# Substitutions in a minibinder against a DUF1330 domain-containing protein

The binder covers a largely helical surface of its target, a DUF1330 domain-containing protein. Nonpolar side chains there lie among polar and charged ones, offering both packing surfaces and salt-bridge partners.

Target sequence: MPQYLVRVELFGASSENYERLHANMDAIGIGREIVFAGGVKHLMPAGTYFGSSTLGVESVRDRVKTFANPLSPDRSAAIFACQVKDGEWSAFLYPA

Starting binder, 90 residues: EEEVSKDEAEFALELLDILEEALDNDIEVSDEPGPFSAAIVIMAIDLIPFFAKLLAGIDPNMKYKASDVKNPDVRAKLKKLMAAVKKKLQ

Backbone model:
Amino acid sequence: MPQYLVRVELFGASSENYERLHANMDAIGIGREIVFAGGVKHLMPAGTYFGSSTLGVESVRDRVKTFANPLSPDRSAAIFACQVKDGEWSAFLYPA
Amino acid sequence: EEEVSKDEAEFALELLDILEEALDNDIEVSDEPGPFSAAIVIMAIDLIPFFAKLLAGIDPNMKYKASDVKNPDVRAKLKKLMAAVKKKLQ
């Protein structure tokens, strides 16, 4: 199953809107957590999401756009998505 | 005017169908992951006013919580708005 890194920025959003974004991203399998070796979940940096999807990258981007834009009142959300080859990432992060 | 892609429309329709099924069958929303999680229901509810204004020119001037779907008056309003939005997405 393809893995994705997604970065989302909302404009004019409240803290509640960011919490909804987090929940919505988690609901599509691309949440704020990444699993390190040993199975320990770590928290991605602010506005950054990691997970898996059977969809291609353009479809992931568009699904994120669908629920991110309603949460971004001042302008359309900025969304960056890229597919990550399995095991081809490295990080210094804190446990969730 | 902002365009709605085919993938966006398909996903939005899927979410609205989930919400409609939850409303029609009194399905209990859950904090657990799944097709009827609170997150999925909230996602669908957030779409309605946004797409109603964007696609149909209807500004319902309202916000809802997942718990609001238990209120019969809210259900009726959501069903009317969903019908208008679904017509524009199809």

The binder's first helix lies along target residues Ser59 to Phe67, while its second reaches from target Arg20 across to Pro70. All structures and binding outcomes here are computed predictions, not laboratory measurements. Each round alters the best design so far, and substituted residues always belong to the binder.

## Round 1: phenylalanine 11 to tyrosine, glutamate 14 to tyrosine

In the first helix, Phe11 packs against target Arg63, Thr66 and Phe67, and Glu14 forms a salt bridge with that arginine.

Following these substitutions, predicted binding is essentially unaltered, and the starting design stays. Tyr11 keeps the same partners, while Tyr14 finds no steady contact. Position 11 apparently tolerates a hydroxyl, and the salt bridge may be dispensable.

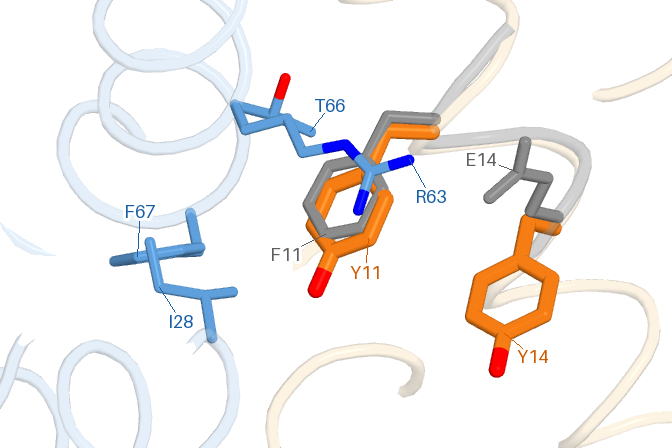
Phenylalanine 11 and glutamate 14 to tyrosine near target Arg63, Thr66 and Phe67, with old side chains gray, new ones orange and target residues blue. Dashes in these pictures mark polar contacts in a single prediction; the text goes by what most predictions agree on, which may be fewer bonds.

## Round 2: glutamate 8 to tyrosine, phenylalanine 11 to isoleucine

Glu8, in the first helix, rests against target Asp62 and pairs with target Lys65. Phe11 covers target Arg63, Thr66 and Phe67.

The prediction is greatly weakened binding relative to the best design so far. The binder has no reliable placement, so new contacts cannot be read. Losing the charge pair, the flat ring or both could be responsible.

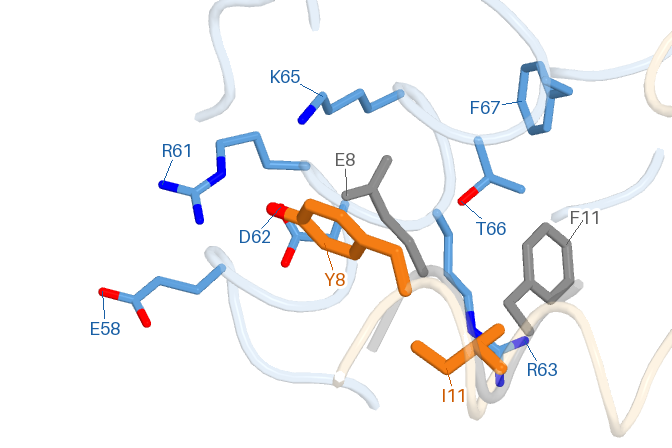
Glutamate 8 to tyrosine and phenylalanine 11 to isoleucine, overlaid on the earlier pose near target Asp62, Lys65 and Phe67.

## Round 3: alanine 39 to leucine, phenylalanine 50 to valine

These residues lie far apart on the second helix, Ala39 against target Ala23 and Phe50 against target Asn69 and Pro70.

In this variant, interaction is expected to be strongly disfavoured, and the pose is uncertain. Leucine may crowd a close approach between helices, while valine may be too short to replace the ring.

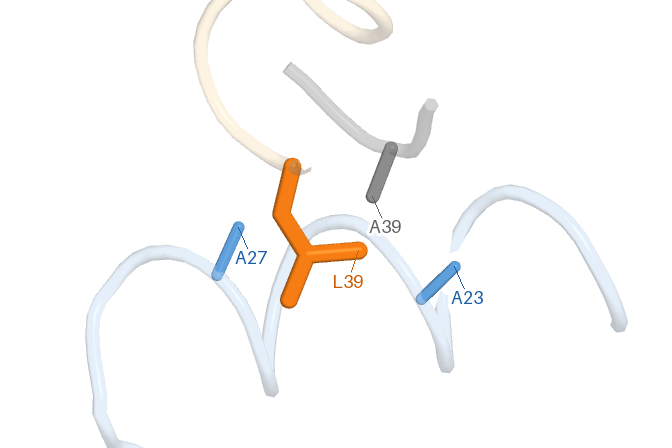
Alanine 39 to leucine beside target Ala23 and Ala27.

## Round 4: isoleucine 40 to threonine, methionine 43 to glutamine

On the second helix, Ile40 touches target Ala27, and Met43 lies against target Asn24 and Phe67.

After these changes, modelled binding is sharply reduced, with no dependable pose. Both replacements are more polar, and burying polar groups without hydrogen-bond partners is costly, which may explain the loss.

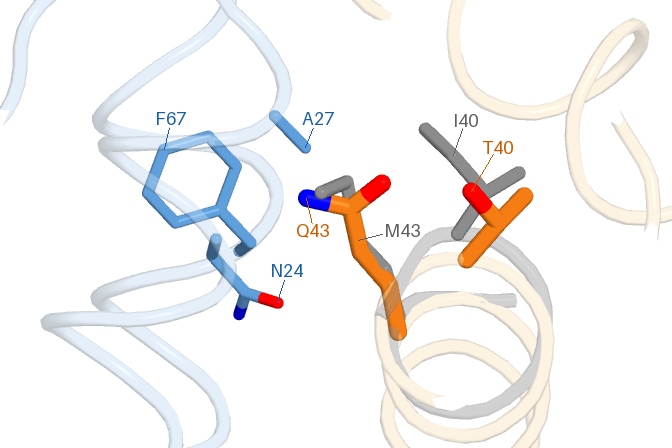
Isoleucine 40 to threonine and methionine 43 to glutamine near target Asn24, Ala27 and Phe67.

## Round 5: phenylalanine 11 to tyrosine, leucine 47 to phenylalanine

Phe11 and Leu47 meet target Thr66 from the first and second helices respectively.

Computed binding is weakened relative to the best design so far, and the placement is unreliable. Because Tyr11 is tolerated in round 1, suspicion falls on the added bulk at 47, although that substitution is not tested alone.

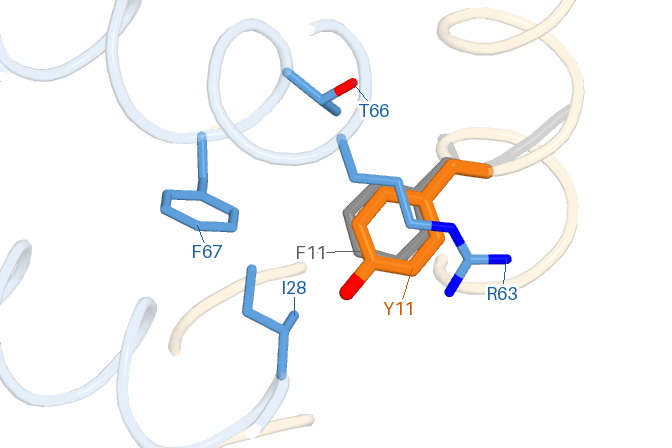
Phenylalanine 11 to tyrosine among target Arg63, Thr66 and Phe67.

## Round 6: serine 5 to proline, phenylalanine 11 to asparagine

Ser5, in the loop before the first helix, hydrogen-bonds to target Asp62. Phe11 lies across target Arg63, Thr66 and Phe67.

With this pair, interaction is predicted to be heavily disfavoured, and no clear pose emerges. Asparagine probably cannot replace the ring's broad nonpolar face, while proline removes a hydroxyl and restricts the backbone.

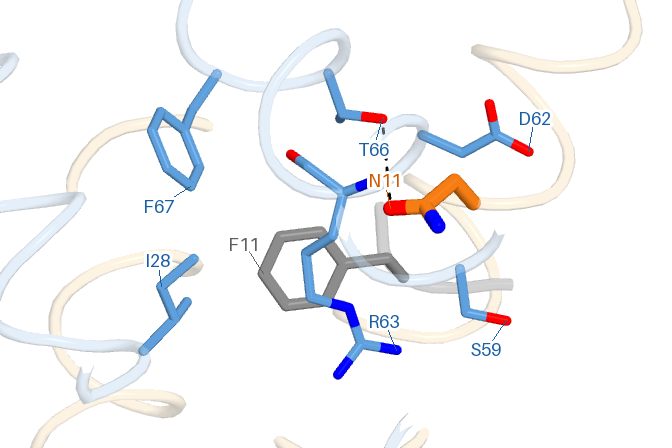
Phenylalanine 11 to asparagine near target Arg63, Thr66 and Phe67.

## Round 7: alanine 12 to glutamine

Ala12, in the first helix, only grazes target Thr66.

Following this substitution, predicted binding falls steeply and the pose becomes uncertain. A residue with little target contact can still matter: there may be no room here for a longer polar side chain, either at the interface or within the binder.

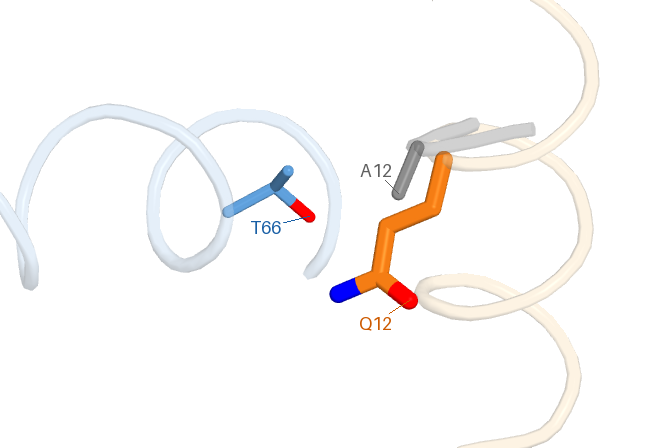
Alanine 12 to glutamine beside target Thr66.

## Round 8: methionine 43 to serine, phenylalanine 50 to tryptophan

Met43 contacts target Asn24 and Phe67, and Phe50 contacts target Asn69 and Pro70.

The computed verdict is much weaker binding than the best design so far, without a trustworthy pose. Serine plausibly leaves a gap where methionine reaches, and tryptophan may be too large for its site.

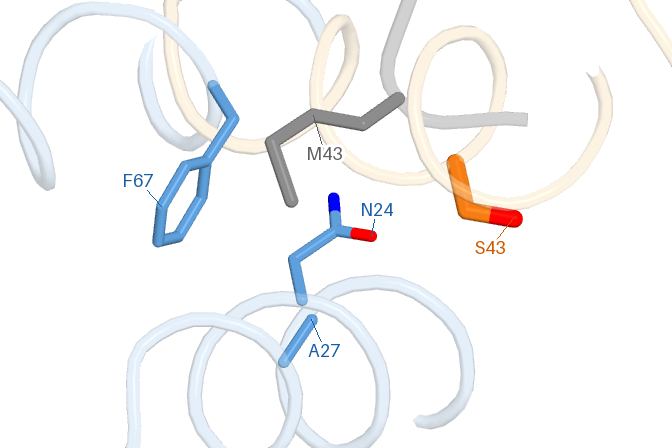
Methionine 43 to serine, overlaid on the earlier pose near target Asn24, Ala27 and Phe67.

## Round 9: phenylalanine 11 to valine, leucine 47 to lysine

Phe11 and Leu47 both bring nonpolar surface to target Thr66.

In this variant, interaction is expected to be strongly disfavoured, and the binder's position is unresolved. Valine offers less packing surface, and lysine may bury an unpaired charge; either could account for the result.

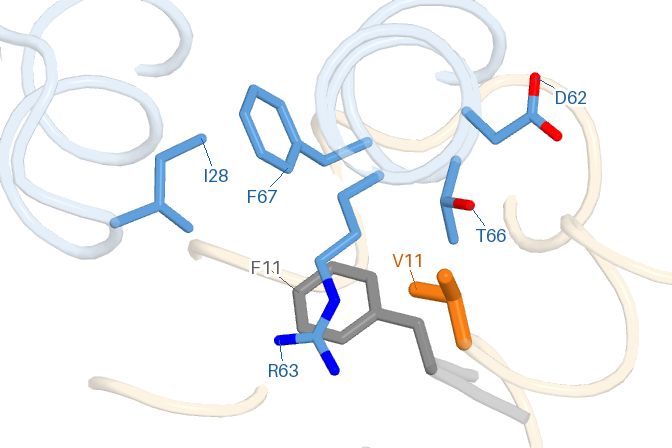
Phenylalanine 11 to valine, overlaid on the earlier pose near target Arg63, Thr66 and Phe67.

## Round 10: glutamate 1 to asparagine, phenylalanine 51 to tyrosine

Glu1, at the binder's amino terminus, has no lasting target contact. Phe51, on the second helix, brushes target Thr66.

Following these substitutions, predicted binding is greatly enhanced, and both are carried forward. Tyr51 hydrogen-bonds to the backbone of target Thr66, and Asn1 lightly touches target Ser76. Binder Glu8 also shifts its packing from target Asp62 to Thr66. The new hydrogen bond may help, as may removing a negative charge, but their contributions cannot be separated.

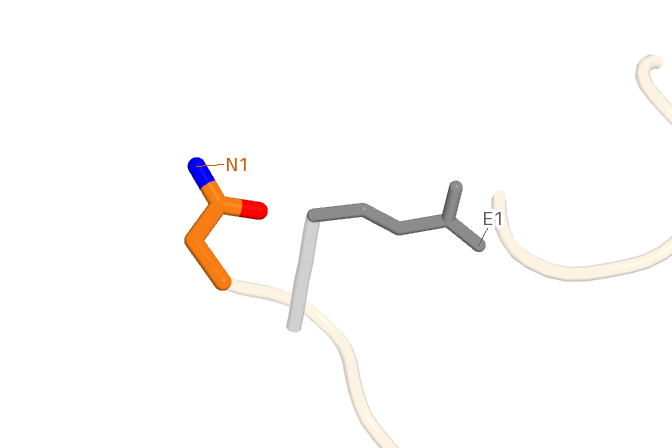
Glutamate 1 to asparagine, with the old binder overlaid on the new pose and no target residue near enough to draw.

## Round 11: methionine 43 to threonine, phenylalanine 50 to glutamine

Met43 still meets target Asn24 and Phe67, while Phe50 rests on target Asn69 and Pro70.

The prediction is far weaker binding relative to the new best design, with no settled pose. Smaller, more polar side chains probably give up nonpolar packing along the second helix.

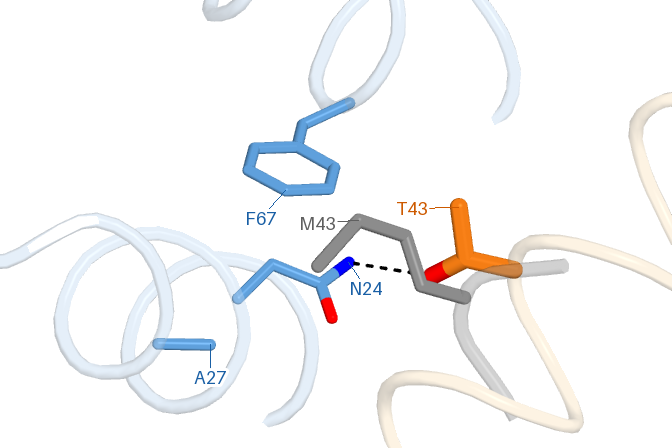
Methionine 43 to threonine near target Asn24, Ala27 and Phe67.

## Round 12: glutamate 8 to tyrosine, phenylalanine 50 to tryptophan

Glu8 now packs against target Lys65 and Thr66, retaining its salt bridge to the lysine. Phe50 covers target Asn69 and Pro70.

With this pair, modelled interaction is strongly disfavoured and the placement doubtful. Each substitution has appeared in another poor pair, but neither alone, so lost charge pairing and excess bulk both remain possible causes.

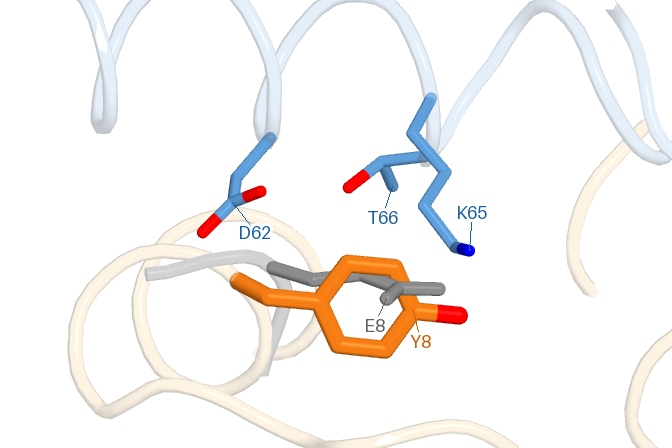
Glutamate 8 to tyrosine beside target Asp62, Lys65 and Thr66.

## Round 13: isoleucine 42 to leucine, methionine 43 to phenylalanine

Ile42, on the second helix, leans on target Arg20, and neighbouring Met43 on target Asn24 and Phe67.

After these changes, predicted binding is reduced. Phe43 keeps methionine's partners and adds target Thr66, Pro70 and Leu71, but Leu42 scarcely reaches the arginine. Binder Leu47 loses its packing on target Thr66, and binder Tyr51 its hydrogen bond. The rigid ring may gain its contacts at its neighbours' expense.

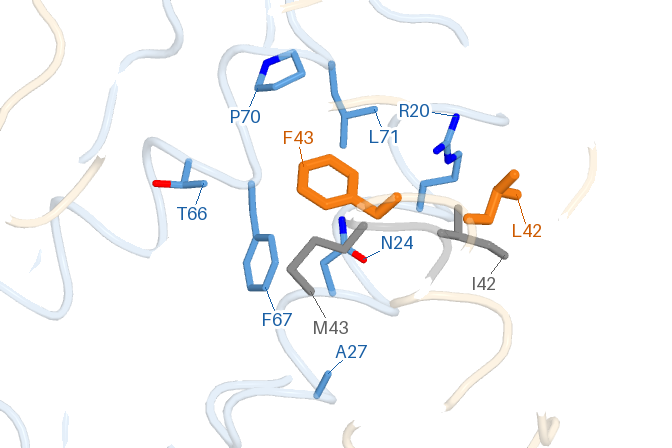
Isoleucine 42 to leucine and methionine 43 to phenylalanine near target Arg20, Asn24, Phe67 and Pro70.

## Round 14: alanine 12 to histidine, methionine 43 to aspartate

Ala12 sits just within reach of target Thr66, and Met43 packs against target Asn24 and Phe67.

Computed binding is greatly weakened relative to the best design so far, leaving no credible pose. Histidine may crowd position 12, consistent with round 7, while aspartate would put a charge beside a nonpolar ring.

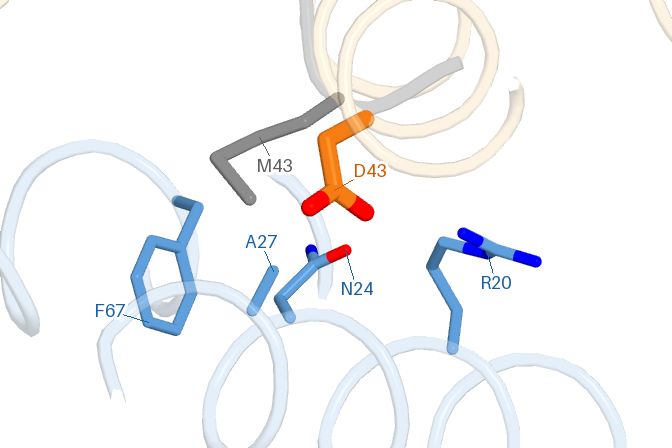
Methionine 43 to aspartate, overlaid on the earlier pose near target Arg20, Asn24 and Phe67.

## Round 15: isoleucine 42 to glutamine, phenylalanine 50 to tyrosine

Ile42 contacts target Arg20, and Phe50 contacts target Asn69 and Pro70.

In this variant, interaction is expected to be favoured, and both substitutions are kept. Gln42 and Tyr50 retain those partners, and their polar tips may suit partly exposed sites. Elsewhere, the binder's own Lys65 gains a salt bridge with target Glu16. Binder Tyr51 loses its hydrogen bond, suggesting that this bond is not essential.

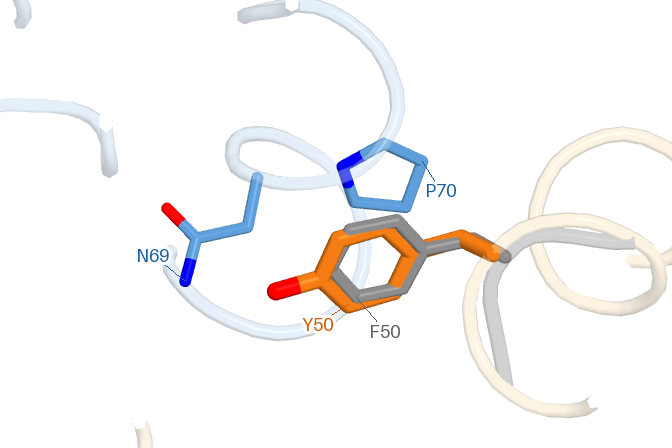
Phenylalanine 50 to tyrosine against target Asn69 and Pro70.

## Round 16: serine 5 to alanine

The loop residue Ser5 hydrogen-bonds to target Asp62.

Following this substitution, predicted binding is about the same, so serine stays. Ala5 packs against the aspartate instead. Binder Glu8 gains a backbone hydrogen bond to target Thr66, while the salt bridge to target Glu16 disappears. These changes may offset one another, or each may matter little.

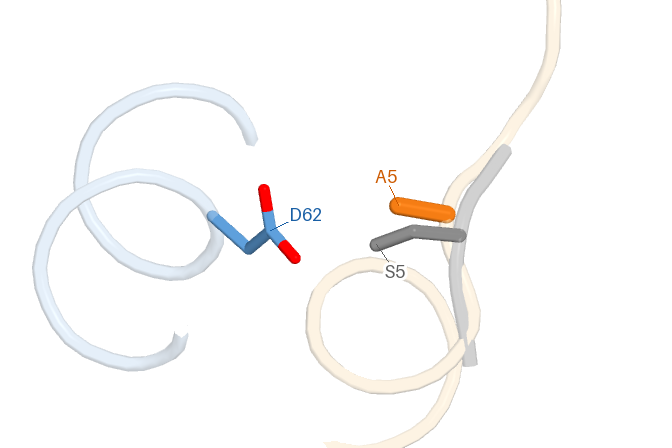
Serine 5 to alanine beside target Asp62.

## Round 17: leucine 47 to alanine

In the best design so far, Leu47 presses against target Thr66 and Phe67.

The prediction is improved binding relative to that design, and alanine is kept. Ala47 only skims target Pro70, while binder Ala39 regains its packing on target Ala23. A smaller side chain may let the second helix seat better, which fits the poorer pairs containing phenylalanine or lysine here.

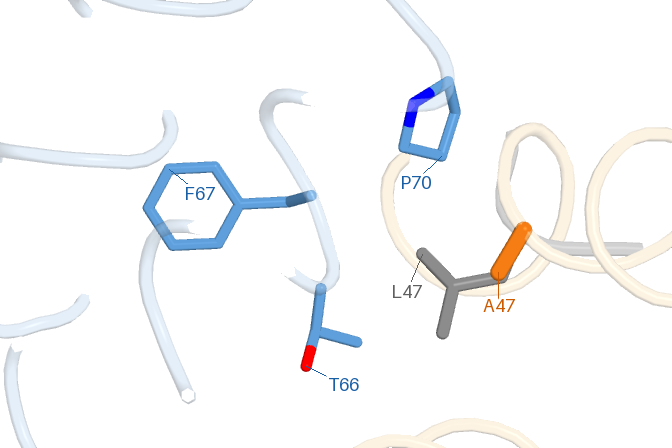
Leucine 47 to alanine near target Thr66, Phe67 and Pro70.

## The resulting design

The best design overall comes from round 17 and ranks far above the start in predicted binding. It carries Asn1, Gln42, Ala47, Tyr50 and Tyr51.

Final sequence: NEEVSKDEAEFALELLDILEEALDNDIEVSDEPGPFSAAIVQMAIDAIPYYAKLLAGIDPNMKYKASDVKNPDVRAKLKKLMAAVKKKLQ

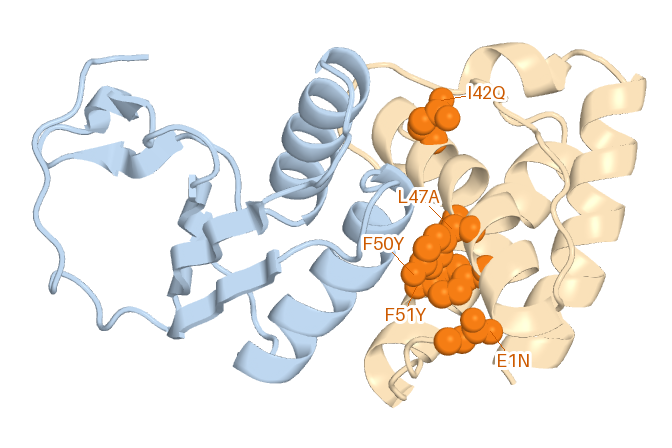
The whole final complex, with the target pale blue, the binder pale orange and side chains that differ from the start as orange spheres.

## What this target wants from a binder

The predictions favour a nonpolar centre: an aromatic ring at binder position 11 against target Arg63 and Thr66, methionine at 43 against target Asn24 and Phe67, and tyrosine or phenylalanine at 50 over target Asn69 and Pro70. Binder Ala39 and Ile40 extend this packing to target Ala23 and Ala27.

Around that centre, the favoured design is polar. Binder Glu2 and Glu8 pair with target Lys65, while binder Gln42 and Asp46 meet target Arg20. The polar bonds of binder Ser5 and Glu14 appear replaceable. Binder Asn1 and Tyr51 together bring the largest predicted gain, although the final contacts do not explain it.

The predictions also favour keeping binder positions 12 and 47 small. They argue against losing the ring at 11, placing polar residues or phenylalanine at 43, putting tyrosine at 8, and using tryptophan or a nonaromatic residue at 50. Those warnings rest on paired substitutions, whereas the preference for alanine at 12 and 47 has support from single ones.